The target is a PadR family transcriptional regulator from Bacillota, and the binder is a minibinder of 73 residues.

Target sequence: MDTQLKKGTLELCILGLLSHRDWYGYELTQELNKGLQVKDATVYLILQRIEKAGVVEAYVKTIDTATKVRKYYRLTDFGKLKLQSLVEEWENLGSIITNCIEKGEIIHD
Starting binder sequence: SEILERAFDLVKEERDKLDIDEKHQIFNALTDIIVGLEDGDDDAALASYEAAQRQMKPSVFEIMKSSLERALQ

Structure prediction before any mutation:
């Protein structure tokens, strides 16, 4: 998969997962790798970028006896709007591809 | 970023010295530092480095520091 296409798809997957619950970075990399075979560095880079953009926010949570802390990510209200926009773009792309396969033409709005 | 990927690989070489949480603490810090450097935001990169120094156990910080230095070479 092309690097730029893979990054766009990966961001959509990250936001989709975050729309259901908050995730610790390690958990998120493990979940994504069930289907996408992604490097940890790529996931952490995307997380840093979307945090800086206000799409997600981070918080620290203590675990067990308060001897360890974990950085969790949560989708912001702006992030929910961004996710909705990305889903619409993805669905439009899927429709275009389907028309190419089934009808042999590009169909625009 | 090739530098970030190299830094993460160098941390993974030390995995026997780190638990999972310590490893990912380093990953977060390295990402903030290296992205700051690559964006030309030296103040943000320095702030992230100093925050890691204050927050991490000394042995964990030394692994992060060594991995960063080697990745930047």
């Amino acid at each position: 998969m092309d690097t730029q296409l893979k990054k766009g798809t990966l961001e959509l997957c990250i936001l989709g997962l975050l729309s259901h619950r908050d995730w610790y970075g390690y958990e998120l990399t493990q979940e994504l790798n069930k289907g996408l075979q992604v490097k940890d560095a790529t996931v952490y880079l995307i997380l840093q970028r979307i945090e800086k953009a206000g799409v997600v926010e981070a918080y620290v949570k203590t675990i067990d006896t308060a001897t360890k802390v974990r950085k969790y990510y949560r989708l912001t209200d702006f992030g929910k709007l961004k996710l909705q926009s990305l889903v619409e773009e993805w669905e439009n792309l899927g429709s275009i591809i389907t028309n190419c396969i089934e009808k042999g033409e590009i169909i625009h709005d | 970023s090739e530098i970030l990927e190299r830094a993460f690989d160098l941390v993974k070489e030390e995995r026997d010295k780190l638990d999972i949480d310590e490893k990912h603490q380093i990953f977060n810090a390295l990402t903030d530092i290296i992205v700051g450097l690559e964006d030309g935001d030296d103040d943000a990169a320095l702030a992230s480095y100093e925050a890691a120094q204050r927050q991490m156990k000394p042995s964990v910080f030394e692994i992060m520091k060594s991995s960063l230095e080697r990745a930047l070479q």

The structures and every effect on binding described here are computed, judged from the interfaces that a structure prediction model builds, and none has been measured.

The first design makes two replacements in the binder, glutamate 5 to aspartate and aspartate 21 to asparagine. Predicted affinity is much lower, and the starting binder stays the template. In the template, Glu5 on the first helix lies against the target's Lys39 and Ala41 and forms a salt bridge with Lys39. Asp21, near the start of the second helix, hydrogen-bonds to the target's Tyr24 and pairs with Arg70. The variant has no dependable predicted pose, so its new contacts can't be read. A likely reason is that asparagine has no charge to offer Arg70, while aspartate at 5 keeps the charge on a shorter side chain. The pair doesn't show which change costs more.

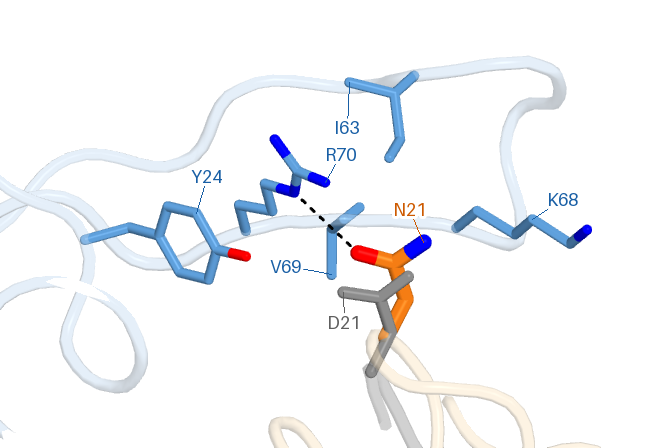
Binder aspartate 21 to asparagine, with target residues Tyr24, Ile63, Lys68, Val69 and Arg70; the old side chain is gray, the new one orange and the target blue. Dashes in these pictures mark polar contacts in a single prediction; the discussion ignores those that don't recur across predictions.

The next design puts arginine in place of both glutamate 5 and lysine 12 on the binder's first helix. Predicted binding is greatly reduced, and the template is unchanged. Glu5 pairs with the target's Lys39, and Lys12 forms a salt bridge with the target's Asp40. Arginine at 12 keeps the positive charge, but at 5 it sets like charge against Lys39, which probably hurts. The model gives no trustworthy placement for the variant, so this remains an inference.

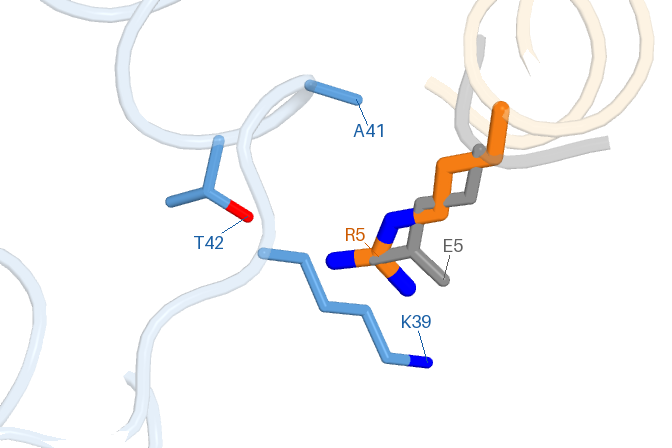
Binder glutamate 5 to arginine, beside target residues Lys39, Ala41 and Thr42.

Now aspartate 21 becomes histidine and valine 35 becomes threonine, both on the binder's second helix. Predicted affinity is plainly lower, so neither replacement is kept. Asp21 holds Tyr24 and Arg70 of the target, while Val35 rests on the target's Gln48. Histidine lacks aspartate's negative charge and so is a poorer partner for Arg70, which may explain part of the drop. The variant's own contacts are too uncertain to describe.

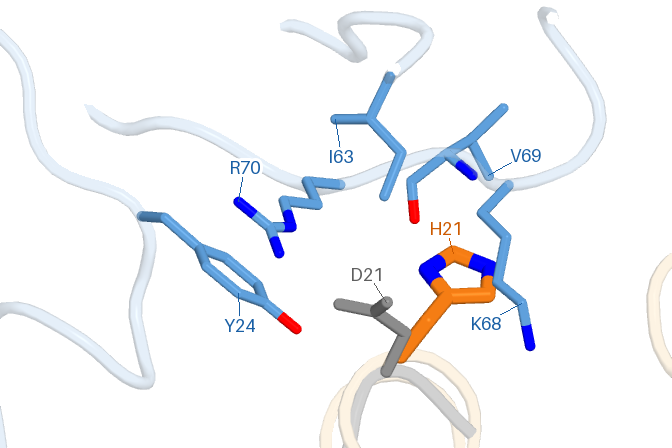
Binder aspartate 21 to histidine, laid onto the earlier design's pose, with target residues Tyr24, Ile63, Lys68, Val69 and Arg70.

Another design changes phenylalanine 8 to glycine on the first helix and aspartate 32 to glutamate on the second. It does far worse in predicted binding, and the template stands. Phe8 packs against the target's Asp40, Ala41 and Tyr44, whereas Asp32 makes only marginal contact with Gln48 and Lys71. Glycine has no side chain to fill the space of an aromatic ring, so the loss of Phe8 is the likelier cause, though the two changes were not separated. No reliable pose is available for the variant.

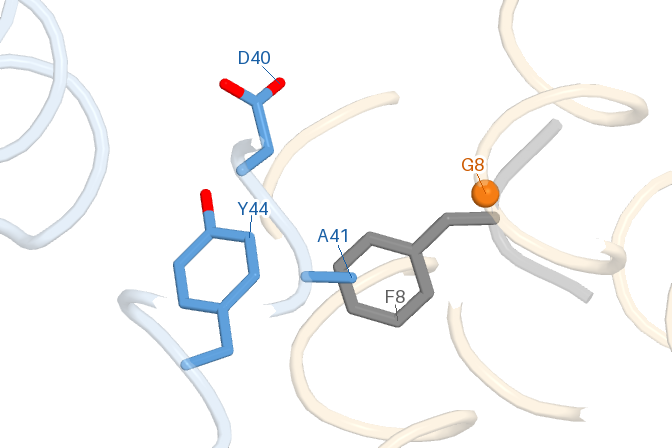
Binder phenylalanine 8 to glycine, with target residues Asp40, Ala41 and Tyr44.

The following design pairs glutamate 13 to glutamine with valine 35 to threonine. Predicted binding is reduced, clearly though not drastically, and the template keeps both original residues. Glu13, on the first helix, has no lasting contact with the target. Val35 packs on the target's Gln48, and threonine is more polar there, which may weaken the packing. With no confident structure for the variant, the contacts cannot settle the matter.

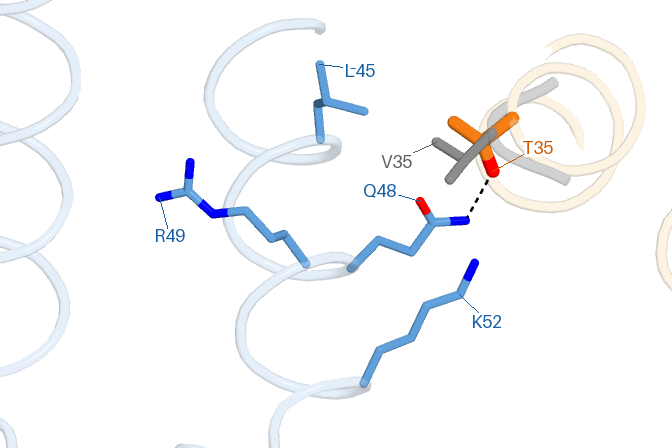
Binder valine 35 to threonine, with target residues Leu45, Gln48, Arg49 and Lys52.

Asparagine returns at binder position 21, this time alongside phenylalanine 27 to isoleucine. Predicted affinity falls a long way, and the template is not updated. Asp21 again stands to lose its charge pairing with the target's Arg70. Phe27, also on the second helix, packs on the target's Tyr44, and isoleucine would replace its aromatic ring with a smaller, non-aromatic side chain. Either loss could matter, and the model's uncertain pose does not tell them apart.

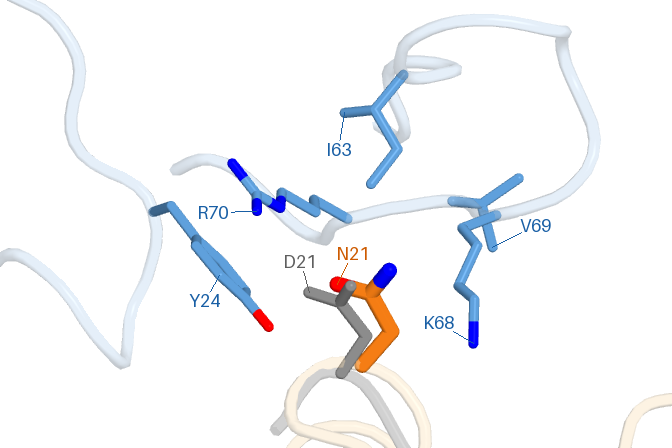
Binder aspartate 21 to asparagine, laid onto the earlier design's pose, with target residues Tyr24, Ile63, Lys68, Val69 and Arg70.

In this design glutamate 5 becomes glutamine and aspartate 21 becomes lysine. Predicted binding is far weaker, and both acidic residues remain in the template. Glutamine is close to glutamate in size but has no charge for the target's Lys39. Lysine at 21 goes further, placing a positive charge near the target's Arg70. Losing both charge pairings is a plausible reason for the result, although the variant's pose is not firm enough to confirm it.

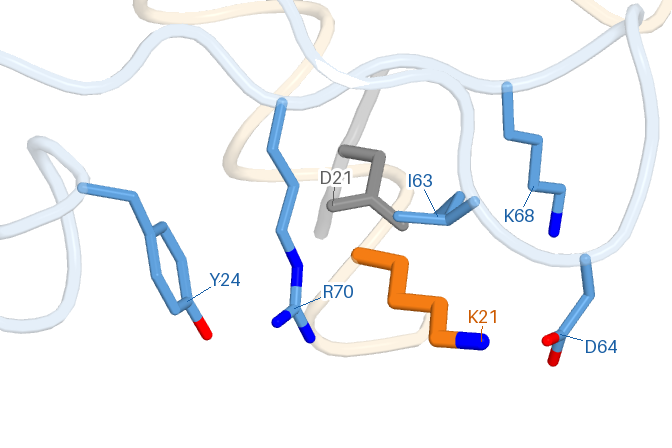
Binder aspartate 21 to lysine, with target residues Tyr24, Ile63, Asp64, Lys68 and Arg70.

Two loop positions change next: serine 1 to aspartate and lysine 57 to serine. Predicted affinity is much higher, and the binder carrying both replacements becomes the template. The contacts hardly account for it. Residue 1 only grazes the target's Leu45 before and after, and residue 57 has no steady contact in either version. Both changes make the binder more negative, which may suit the lysines and arginine on this part of the target, but that is a tentative reading, and the credit can't be divided.

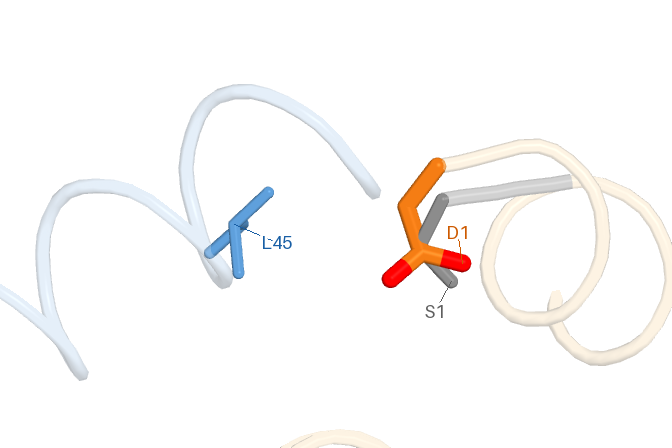
Binder serine 1 to aspartate, near target residue Leu45.

On the new template, phenylalanine 8 is replaced by asparagine and aspartate 21 by tryptophan. Predicted binding drops sharply, and neither replacement is carried forward. Asparagine is smaller and polar where Phe8 packs on the target's Asp40, Ala41 and Tyr44. Tryptophan is large but uncharged, so it can't replace the salt bridge from Asp21 to the target's Arg70. Both positions may contribute; the variant yields no clear pose to examine.

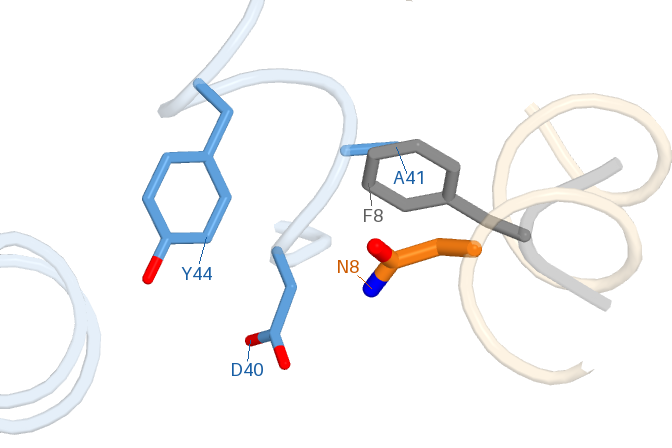
Binder phenylalanine 8 to asparagine, with target residues Asp40, Ala41 and Tyr44.

Leucine 4 to tryptophan and glutamate 5 to asparagine come together at the start of the first helix. Predicted affinity is much lower, and the template is kept as it was. Leu4 packs on the target's Ala41, where the much bulkier tryptophan may not fit. Asparagine at 5 is shorter than glutamate and cannot form the salt bridge with the target's Lys39. Without a dependable pose, the share of each is unknown.

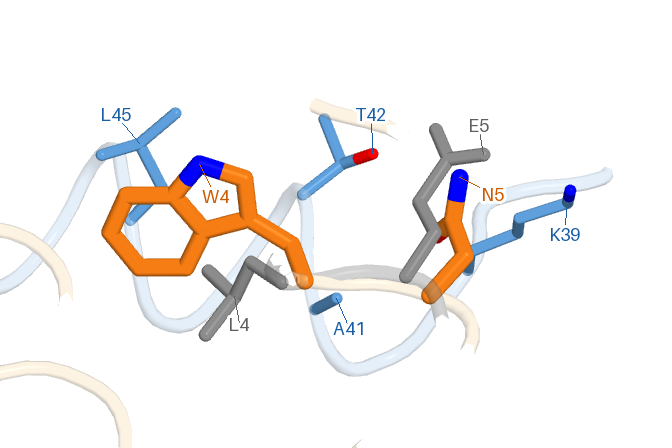
Binder leucine 4 to tryptophan and glutamate 5 to asparagine, with target residues Lys39, Ala41, Thr42 and Leu45.

Here histidine 24 becomes tyrosine, together with valine 35 to threonine. Predicted binding is reduced, and His24 and Val35 stay in the template. This time the contacts can be read. His24 packs on the target's Tyr26 and Tyr44 and hydrogen-bonds to Tyr44. Tyr24 of the binder keeps the packing, adds Tyr24, Gly25 and Lys71 of the target, and exchanges the Tyr44 hydrogen bond for one to the backbone of Lys71. Thr35 still packs on the target's Gln48 and gains a hydrogen bond to it. More contacts thus accompany a poorer prediction, and the contact list doesn't explain why.

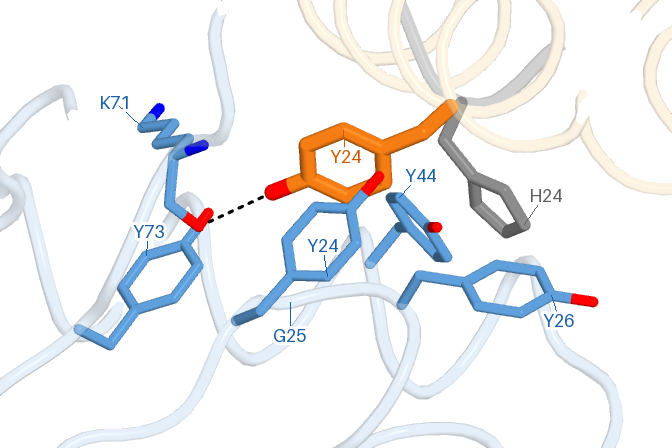
Binder histidine 24 to tyrosine, with target residues Tyr24, Gly25, Tyr26, Tyr44, Lys71 and Tyr73.

The next pair is glutamate 2 to aspartate on the first helix and asparagine 28 to phenylalanine on the second. Predicted affinity is much higher, and both replacements enter the template. Residue 2 has no steady contact with the target in either form. Asn28 packs only on the target's Tyr44, while Phe28 reaches Tyr44, Val69 and Lys71. Nearby, the binder's Asp21 now packs on Ile63, Glu22 on Lys68, and Gln25 hydrogen-bonds to the backbone of Thr67. The larger, aromatic side chain probably helps by covering more of this surface, though the two changes were made together.

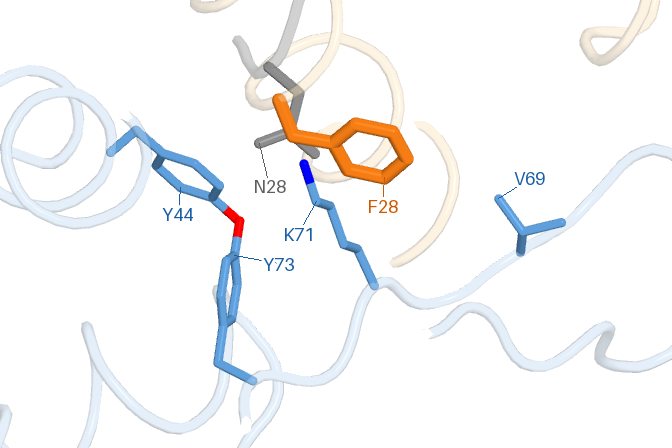
Binder asparagine 28 to phenylalanine, with target residues Tyr44, Val69, Lys71 and Tyr73.

With Phe28 in place, the following design tests phenylalanine 28 to tyrosine along with aspartate 19 to leucine. Predicted binding is greatly reduced, and the template retains Asp19 and Phe28. Leucine at 19, in the loop before the second helix, has no charge for the target's Lys68, and that salt bridge disappears. Tyr28 gains hydrogen bonds to the backbone of Gly25 and Lys71 and packs on the target's Tyr73, but no longer on Val69. The neighboring contacts of Asp21, Glu22 and Gln25 with Ile63, Lys68 and Thr67 are lost too. The missing charge pairing is a likely part of the cost.

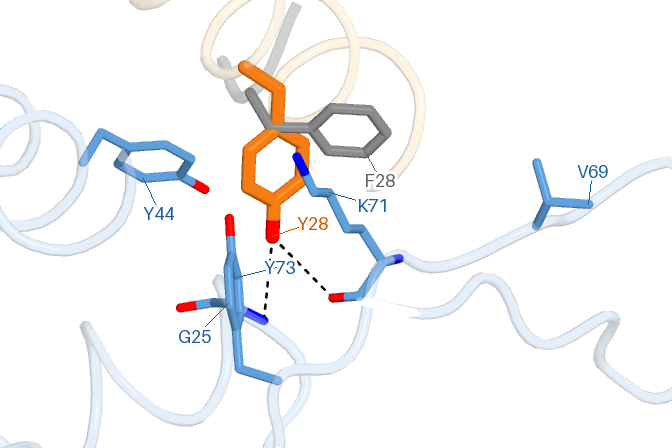
Binder phenylalanine 28 to tyrosine, with target residues Gly25, Tyr44, Val69, Lys71 and Tyr73.

Aspartate 1 now reverts to serine, and glutamine 55 on the third helix becomes valine. The result is a large fall in predicted affinity, so Asp1 and Gln55 remain. Residue 1 just brushes the target's Leu45 either way. Gln55 hydrogen-bonds to the backbone of Ala66 and packs on Val69; valine, unable to make a side-chain hydrogen bond, keeps no steady contact. That loss is a reasonable explanation, but the reversal at position 1 may also count.

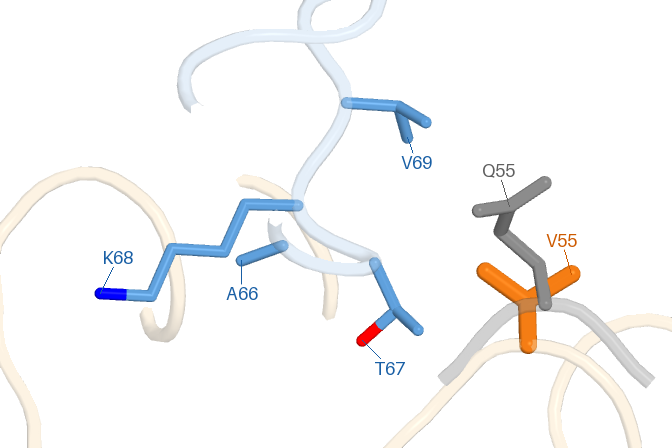
Binder glutamine 55 to valine, with target residues Ala66, Thr67, Lys68 and Val69.

Phenylalanine 28 goes back to asparagine in a design that also changes methionine 56 to proline. Predicted binding is much weaker, and Phe28 and Met56 stay. Asn28 touches the target's Tyr44 and Lys71 and hydrogen-bonds to Tyr73, but gives up the packing on Val69, as expected for a smaller, polar side chain. Residue 56, in a loop, makes only slight contact with Thr67 in both versions. Elsewhere the binder's Asp32 loses its salt bridge with Lys71, and Gln25 and Gln55 lose their backbone hydrogen bonds to Thr67 and Ala66. Which replacement causes those losses is unclear.

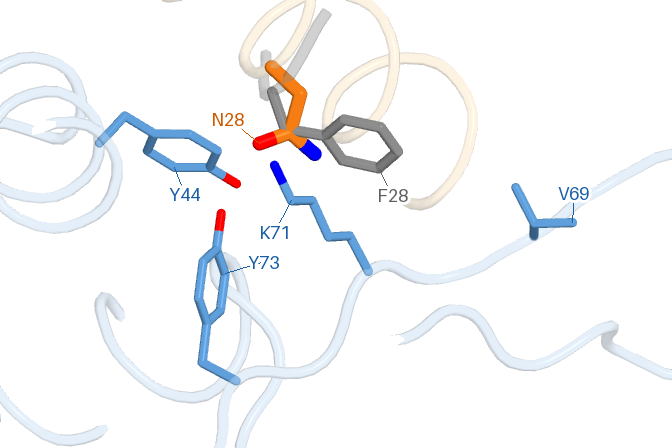
Binder phenylalanine 28 to asparagine, with target residues Tyr44, Val69, Lys71 and Tyr73.

Two polar residues on the second helix are changed next, glutamine 25 to serine and threonine 31 to isoleucine. Predicted affinity is far lower, and the template does not move. Gln25 hydrogen-bonds to the backbone of the target's Thr67 and packs on Val69; serine is shorter and may not reach both. Thr31 packs on Tyr44 and Gln48, where isoleucine is bulkier and purely nonpolar. The model offers no settled pose from which to assign the loss.

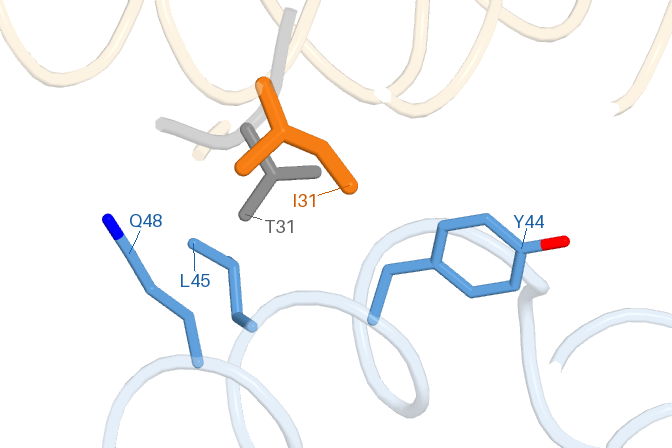
Binder threonine 31 to isoleucine, with target residues Tyr44, Leu45 and Gln48.

The last design replaces phenylalanine 8 with glutamate and isoleucine 20 with phenylalanine. Predicted binding is sharply reduced, and neither is accepted. Glutamate would bring negative charge next to the target's Asp40 and lose the aromatic packing on Ala41 and Tyr44. Ile20 packs on the target's Tyr26, where phenylalanine is larger. The charge at 8 is a plausible problem, but the uncertain pose leaves the role of position 20 open.

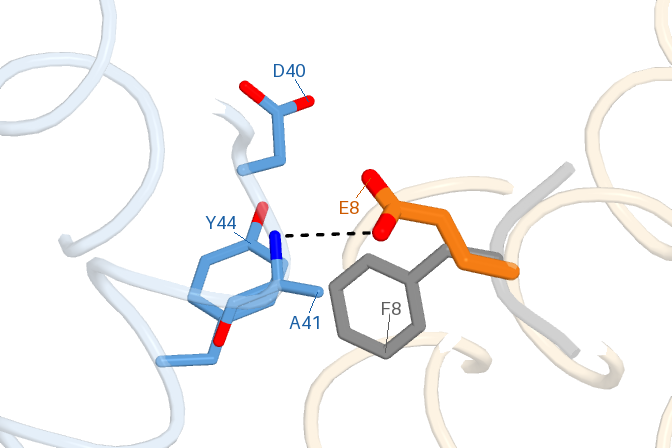
Binder phenylalanine 8 to glutamate, with target residues Asp40, Ala41 and Tyr44.

The best design overall is therefore the one that added Asp2 and Phe28 to the earlier Asp1 and Ser57. Its predicted affinity is much higher than the starting binder's.

Final binder sequence: DDILERAFDLVKEERDKLDIDEKHQIFFALTDIIVGLEDGDDDAALASYEAAQRQMSPSVFEIMKSSLERALQ

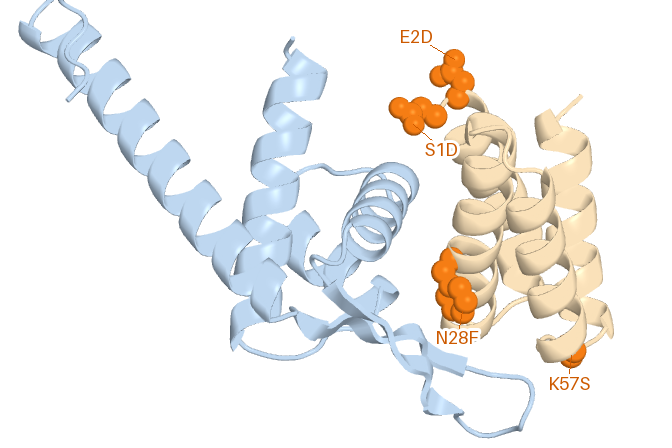
The whole final complex, with the target in pale blue, the binder in pale orange, and the side chains that differ from the start as orange spheres.

For this target, the predictions favor a binder that matches charge around an aromatic center. Acidic side chains suit the positions facing the target's basic residues: Glu5 toward Lys39, Asp19 toward Lys68, Asp21 toward Arg70. Every replacement tried at these positions accompanies a poorer prediction, including the shorter aspartate at 5, though always with a second change. Lys12 plays the opposite role beside the target's Asp40.

Around the target's Tyr44, the predictions favor keeping Phe8 and Phe27 and having phenylalanine at 28, where it also covers Val69 and Lys71. Glycine, asparagine and glutamate at 8 all coincide with large losses, as do tyrosine and asparagine at 28 once phenylalanine is there. Gln25 and Gln55 are worth keeping for their hydrogen bonds to the backbone of Thr67 and Ala66, and Val35 looks preferable to threonine.

What to avoid is basic or neutral side chains facing Lys39 and Arg70, and small or polar ones in place of the phenylalanines. Extra contacts alone are no guarantee, as tyrosine at 24 and at 28 shows. The gain that came with Asp1 and Ser57 is large but unexplained by contacts, and because all these edits were made in pairs, the weight of any single position remains uncertain.